User: How can a binder grip a surface where acidic side chains crowd around small hydrophobic patches, with positive charges nearby? My target is a phage protein from Enterobacteriaceae.

Target sequence: MDNLADYVNAIKNGKNVICIEELWNRDDLAEVEISHMTWHHDSGVVISCICENELVQPLSDICPECCIKWGIVDAAGRDIRPREKTFRSKCQESYWLKMNR

Starting minibinder: MPREEIPMSAFRLVKILRKHFPELRDPRLSRSQKERRAEEIIRRLLREGNGAKLWKILSPLLRPNERIVDFIFDGDEVTIIKEEN

This is the structural model for those sequences.
Amino acid sequence: MDNLADYVNAIKNGKNVICIEELWNRDDLAEVEISHMTWHHDSGVVISCICENELVQPLSDICPECCIKWGIVDAAGRDIRPREKTFRSKCQESYWLKMNR
Amino acid sequence: MPREEIPMSAFRLVKILRKHFPELRDPRLSRSQKERRAEEIIRRLLREGNGAKLWKILSPLLRPNERIVDFIFDGDEVTIIKEEN
């Protein structure tokens, strides 16, 4: 059984992964920027990340609110857990990655 | 009458609605509380037959021949259900 956090860490460190899709979009109604990134790991596993950030944030905000969703697009026959994980800030994401090393 | 689903994070929905509902700008509310309050606002408006206000607010997400028929709230995710007139 593989840990999703290991794949996310590999992506963050640029190890054994290539980005195969990067799309940027803007929701002017919500004043949010949206990115959709897809990563191919050497194992054949394909991981997606959808990230939503406010277009305007105060400079004093150390860890602004956002929406980050990691998901498995193709498990390549592996048992990977969890199948998806959502974070409300970059700080929450970083803490999760640290605790799951 | 085909129905289409628009996935949207509760994060984005609150950011849209806060421009029109002052209670969603209350700094005493947590993010989760604002998200629950947004759901309450939507359900109240639909129950009271005031869906036109929601449609006006969300009209940039719709083509002119489309209308919103429902919202499905599931944790951090919202599914907006629309259909053609």

Reply: It must cover nonpolar surface while giving partners to the charges it shields from water. All structures and binding outcomes here are computed, not measured. Each variant is compared with the reference, the best design so far.

User: Binder Glu77, in strand 3, forms a salt bridge with target Lys69 and lies near target Glu84. Is Glu77→Asp favourable or unfavourable?

Reply: Favourable, by prediction, so it enters the reference. Asp77 keeps both neighbours, while binder Ser32 gains a hydrogen bond to target Arg88 and binder Asp76 meets target Thr86. The shorter acid may let this edge settle closer.

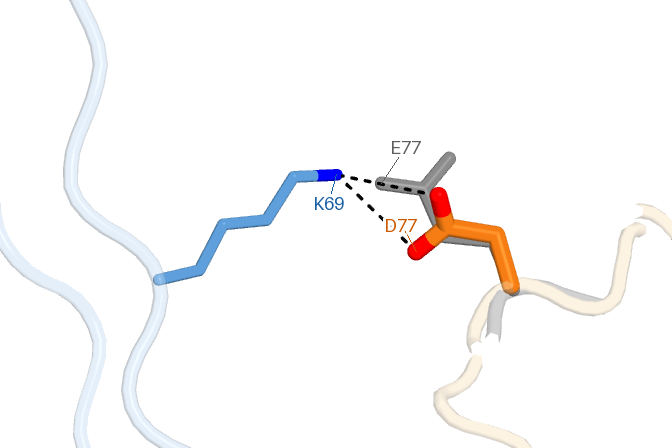
Glu77→Asp beside target Lys69, with the old side chain gray, the new one orange and target residues blue. These views use one predicted model apiece and draw its polar contacts as dashes; a bond that most other predictions lack is treated as absent in the text.

User: Binder Phe11, in helix 1, rests against target Val32, Glu52, Glu65, Cys66 and Cys67; binder Glu35, in helix 2, pairs with target Arg88. What would you anticipate from Phe11→Tyr with Glu35→Lys?

Reply: A decline in predicted binding. Tyr11 keeps those contacts and hydrogen-bonds to the target backbone at Glu54 and Glu65, but Lys35 has no lasting partner. Losing the salt bridge or burying a hydroxyl could be responsible.

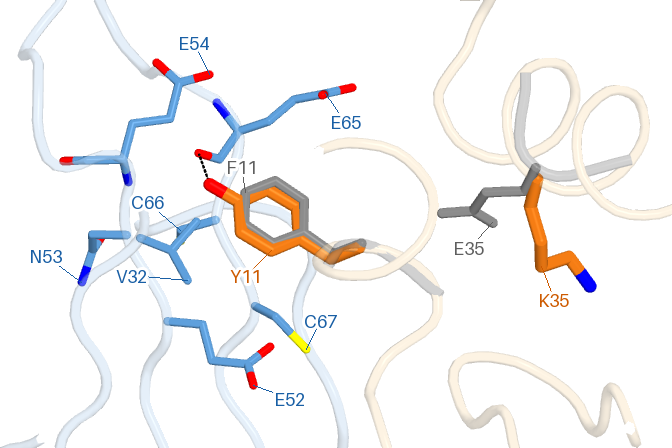
Phe11→Tyr and Glu35→Lys with target Val32, Glu52, Asn53, Glu54, Glu65, Cys66 and Cys67.

User: Binder Ile57, in helix 3, grazes target Leu29. Does Ile57→Val compromise binding?

Reply: No, modelled binding is intact, and the reference stays. Valine also just brushes Leu29, so the missing carbon probably contributes little.

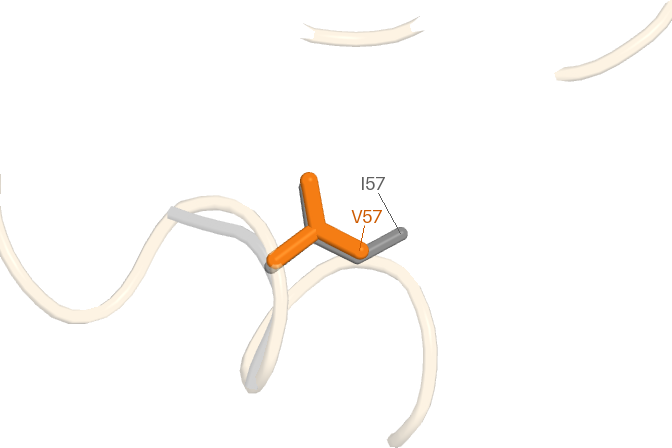
Ile57→Val, with no target residue near enough to draw.

User: Binder Asp76, in a loop, touches target Thr86 and pairs with target Arg88. Does Asp76→Thr help or hurt?

Reply: Neither; it looks neutral in the prediction and is not kept. Threonine retains Thr86, but the salt bridge and binder Ser32's hydrogen bond to Arg88 disappear. A new bridge from binder Lys34 to target Glu65 may compensate.

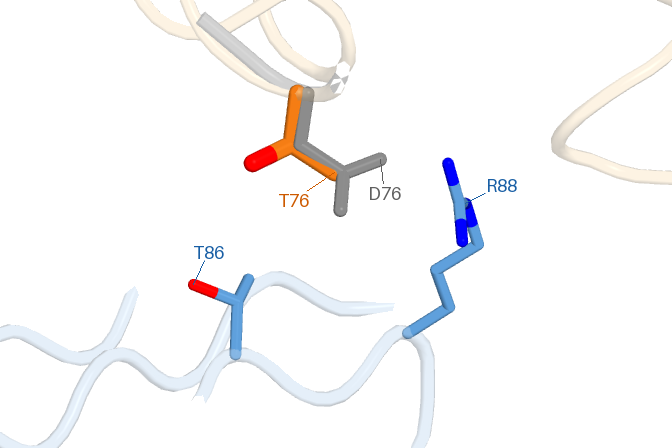
Asp76→Thr with target Thr86 and Arg88.

User: Binder Arg31, in helix 2, lies against target Glu65 and Arg88 and hydrogen-bonds to the target backbone at Cys66 and Arg88. What should I expect from Arg31→Leu?

Reply: A predicted improvement, which carries forward. Leucine keeps the packing without those hydrogen bonds. Binder Lys15, Lys34 and Asp76 gain interactions with target Val32, Glu65 and Thr86, respectively. A moderately sized neutral side chain plausibly fits while relieving repulsion from Arg88.

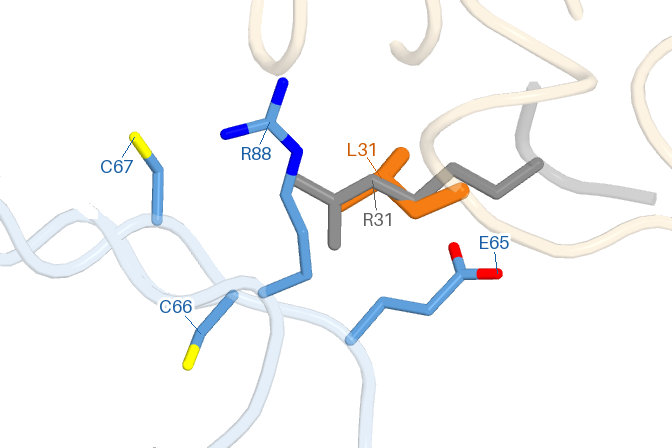
Arg31→Leu with target Glu65, Cys66, Cys67 and Arg88.

User: Next door, binder Ser32 only skims target Arg88. Tell me if Ser32→Asp weakens binding.

Reply: No, computed binding is about the same, so serine stays. Aspartate forms a salt bridge with Arg88, while binder Asp76 loses its hydrogen bond to target Thr86. The effects may cancel.

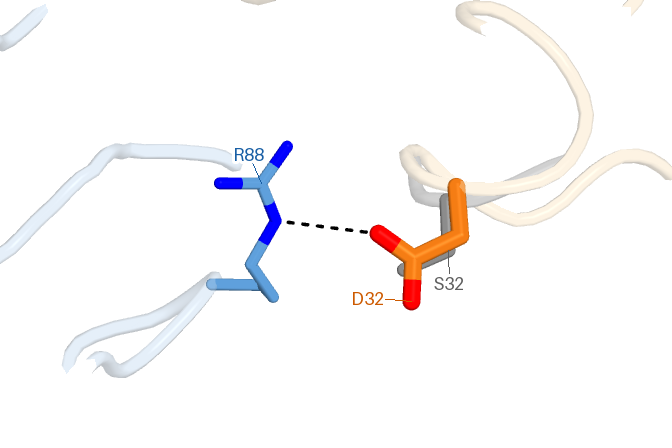
Ser32→Asp beside target Arg88.

User: Binder Phe11 covers the patch around target Val32 and Cys67, and binder Asp77 pairs with target Lys69. Is Phe11→Gly with Asp77→Tyr favourable or unfavourable?

Reply: Strongly unfavourable, the predictions say. No reliable bound arrangement emerges, so there are no contacts to interpret. Glycine removes the ring and can destabilise a helix, while tyrosine removes a charge; either could matter.

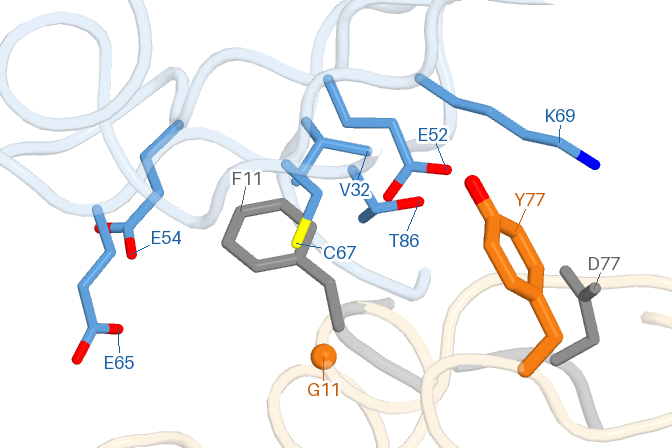
Phe11→Gly and Asp77→Tyr with target Val32, Glu52, Glu54, Glu65, Cys67, Lys69 and Thr86.

User: Binder Pro60, in helix 3, touches target Leu29. What would you anticipate from Pro60→Leu together with Phe11→Ile, which replaces that same ring?

Reply: A steep decline in predicted binding, and the binder's placement is again uncertain. Both this variant and the previous one lack the aromatic ring, which suggests it matters, though neither isolates it.

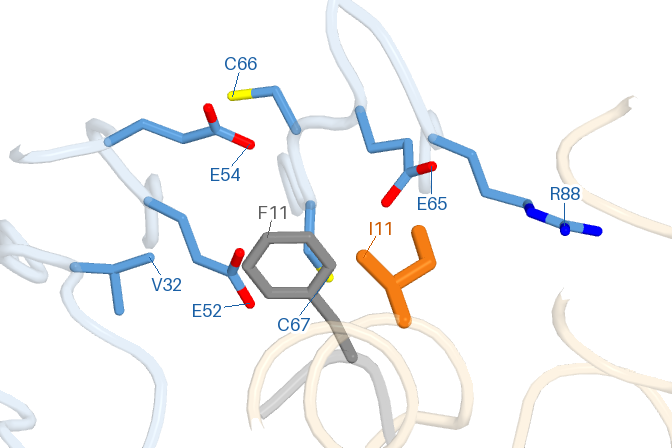
Phe11→Ile with target Val32, Glu52, Glu54, Glu65, Cys66, Cys67 and Arg88.

User: Binder Leu58, also in helix 3, hardly reaches target Leu29. Does Leu58→Phe compromise binding?

Reply: It doesn't; it strengthens predicted binding and joins the reference. Phe58 makes no persistent target contact, and binder Lys19 loses its salt bridge to target Glu31, so the contacts don't explain the gain.

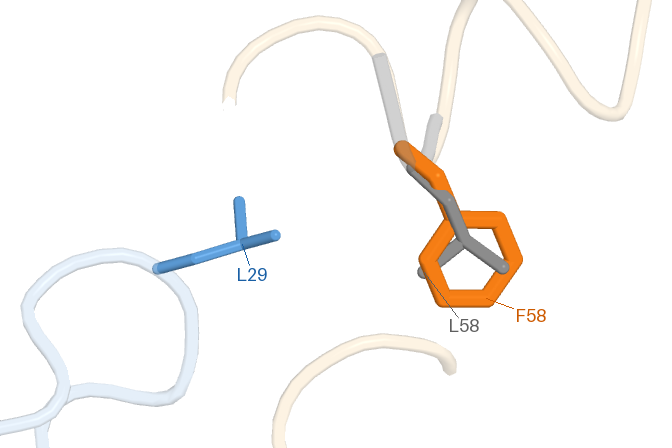
Leu58→Phe with target Leu29.

User: Binder Ile16, in helix 1, sits against target Leu29 and Ala30. Is Ile16→Leu beneficial or harmful?

Reply: Harmful, as modelled. Leucine touches the same residues and binder Lys19 regains target Glu31, but binder Arg12 loses its contact with target Ala30 and its bridge to target Glu52. Moving the side chain's branch point may shift how the helix sits.

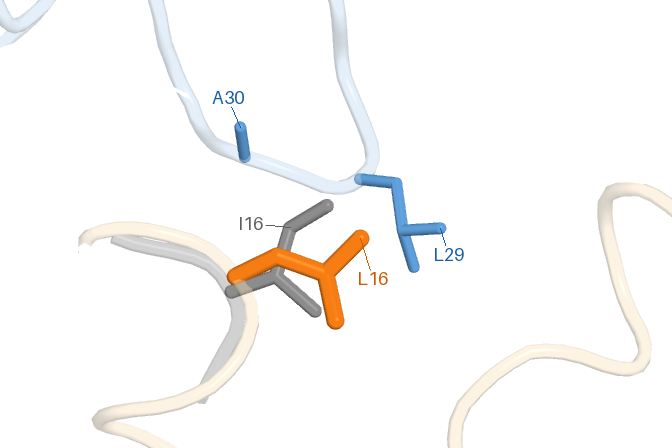
Ile16→Leu with target Leu29 and Ala30.

User: Binder Arg12, in helix 1, lies across target Ala30, Val32 and Ile34 and bridges to target Asp27 and Glu52. Binder Asp76 engages target Thr86 and Arg88. What follows from Arg12→Met with Asp76→Leu?

Reply: Weaker binding is expected. Met12 keeps the packing except at Ile34, and Leu76 touches Thr86 and Arg88, but both positions lose their salt bridges. Nonpolar contact apparently cannot replace the charge pairing, though each substitution's share is unknown.

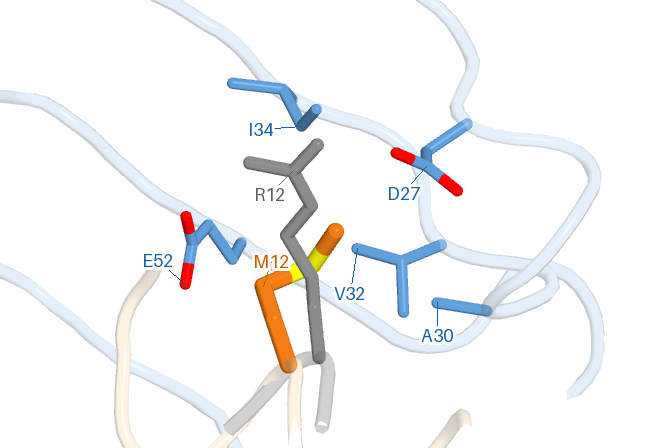
Arg12→Met with target Asp27, Ala30, Val32, Ile34 and Glu52.

User: Back at binder Ile16, against target Leu29 and Ala30, does Ile16→Val impair binding?

Reply: No, predicted binding holds, and isoleucine stays. Valine keeps both contacts. Like isoleucine and unlike leucine, it branches at the beta carbon, so shape seems to count more than size here.

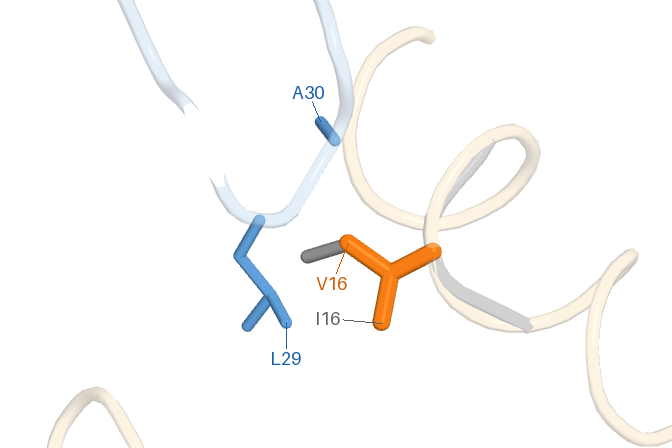
Ile16→Val with target Leu29 and Ala30.

User: Binder Met1, in the terminal loop, has no stable target contact, and binder Ser32 grazes target Arg88. Is Met1→Pro with Ser32→Leu favourable or unfavourable?

Reply: Favourable in the model, and both carry forward. Pro1 still has no partner, while Leu32 lies against Arg88. Covering that arginine's hydrocarbon stem may help, but neither substitution is tested alone.

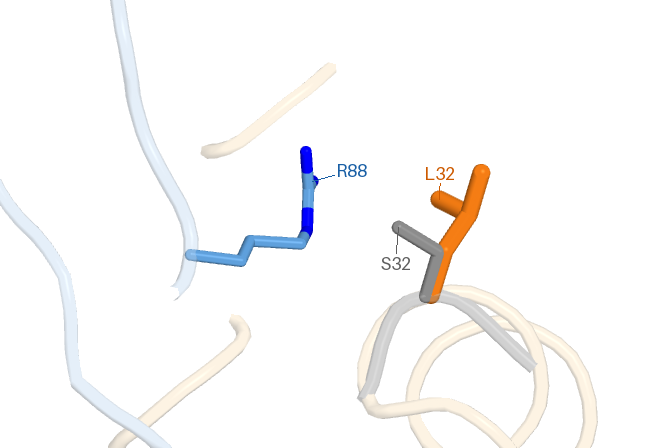
Ser32→Leu beside target Arg88.

User: Binder Arg12 bridges target Asp27 and Glu52, while binder Leu31 contacts target Glu65 and Arg88. What would you expect from Arg12→Lys with Leu31→Lys?

Reply: A large drop in computed binding. Lys12 loses the Glu52 bridge and the contact with target Ile34. Lys31 keeps its neighbours and hydrogen-bonds to the backbone of target Cys63, but binder Leu32 leaves Arg88. Lysine may be unable to span both acids, and positive charge beside Arg88 may add a penalty.

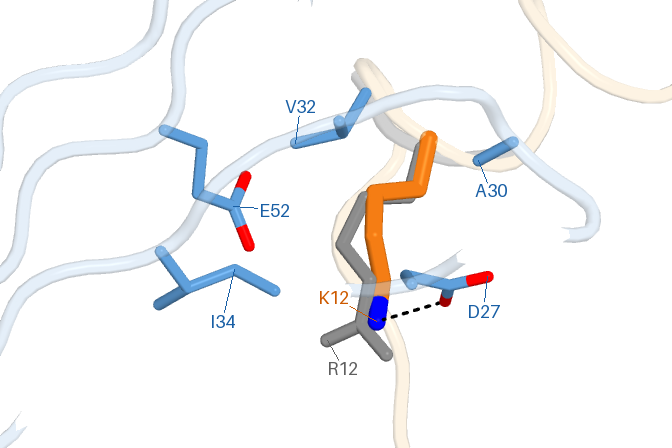
Arg12→Lys with target Asp27, Ala30, Val32, Ile34 and Glu52.

User: Tell me if Leu31→Trp, at that same contact with target Glu65 and Arg88, compromises binding.

Reply: Yes, predicted binding is badly compromised. Tryptophan keeps both contacts and hydrogen-bonds to Glu65, which gains a bridge to binder Arg18 but loses those to binder Lys15 and Lys34. Binder Leu32 also leaves Arg88. The bulky ring probably disrupts its surroundings.

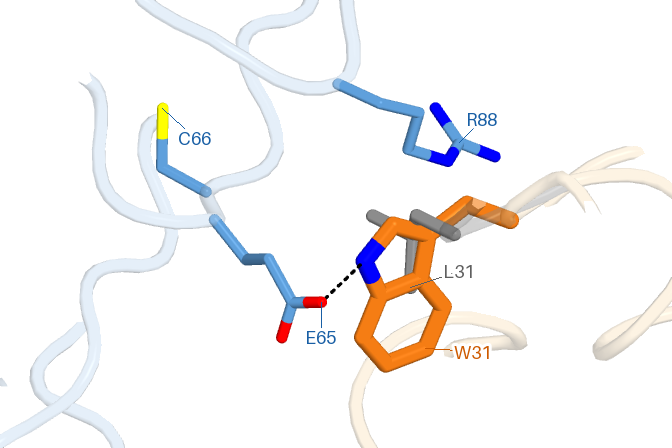
Leu31→Trp with target Glu65, Cys66 and Arg88.

User: Binder Lys15, in helix 1, touches target Ala30 and Val32 and pairs with target Glu54 and Glu65, as binder Arg12 does with target Asp27 and Glu52. Does Arg12→Lys with Lys15→Ala help or hurt?

Reply: It hurts greatly, by prediction. Lys12 retains only Ala30 and the Asp27 pairing, and Ala15 reaches only Ala30. New contacts elsewhere, including binder Phe11 with target Asn53, seemingly cannot offset the combined loss of salt bridges.

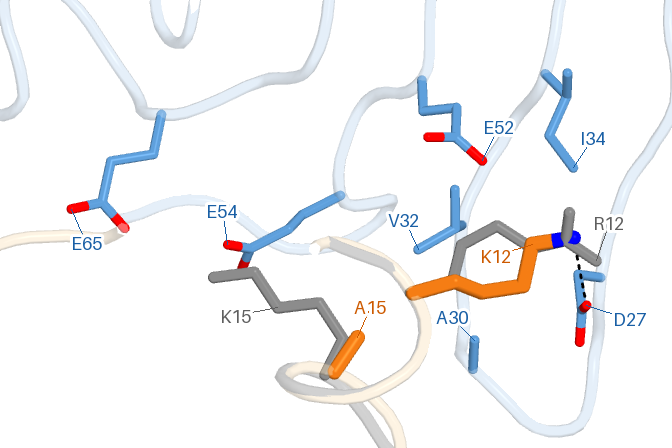
Arg12→Lys and Lys15→Ala with target Asp27, Ala30, Val32, Ile34, Glu52, Glu54 and Glu65.

User: Which design is best overall?

Reply: The one carrying Glu77→Asp, Arg31→Leu, Leu58→Phe, Met1→Pro and Ser32→Leu. It is predicted to bind far better than the start, with a confidently modelled interface.

Final sequence: PPREEIPMSAFRLVKILRKHFPELRDPRLSLLQKERRAEEIIRRLLREGNGAKLWKIFSPLLRPNERIVDFIFDGDDVTIIKEEN

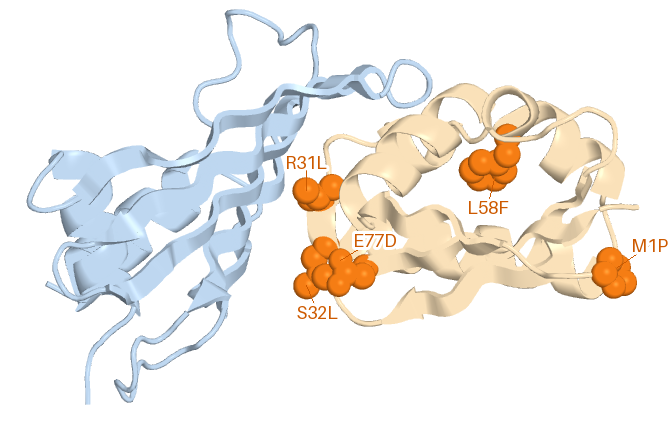
The final complex, target pale blue and binder pale orange, with side chains that differ from the start as orange spheres.

User: What does this target want from a binder?

Reply: The predictions favour a first helix that combines packing with positive charge: Phe11 over the patch around target Val32 and Cys67, Arg12 spanning target Asp27 and Glu52, Lys15 pairing with target Glu54 and Glu65, and a beta-branched residue at 16 against target Leu29. The evidence for binder positions 11, 12 and 15 comes only from paired substitutions.

Around target Arg88, they favour binder Leu31 and possibly Leu32, with Glu35 supplying a countercharge and position 76 accepting aspartate or threonine. A short acid at binder position 77 suits target Lys69, and binder Phe58 is preferred for unclear reasons. They argue against a bulky ring or positive charge at binder position 31, leucine at 16, and stripping helix 1 of its aromatic ring or salt bridges.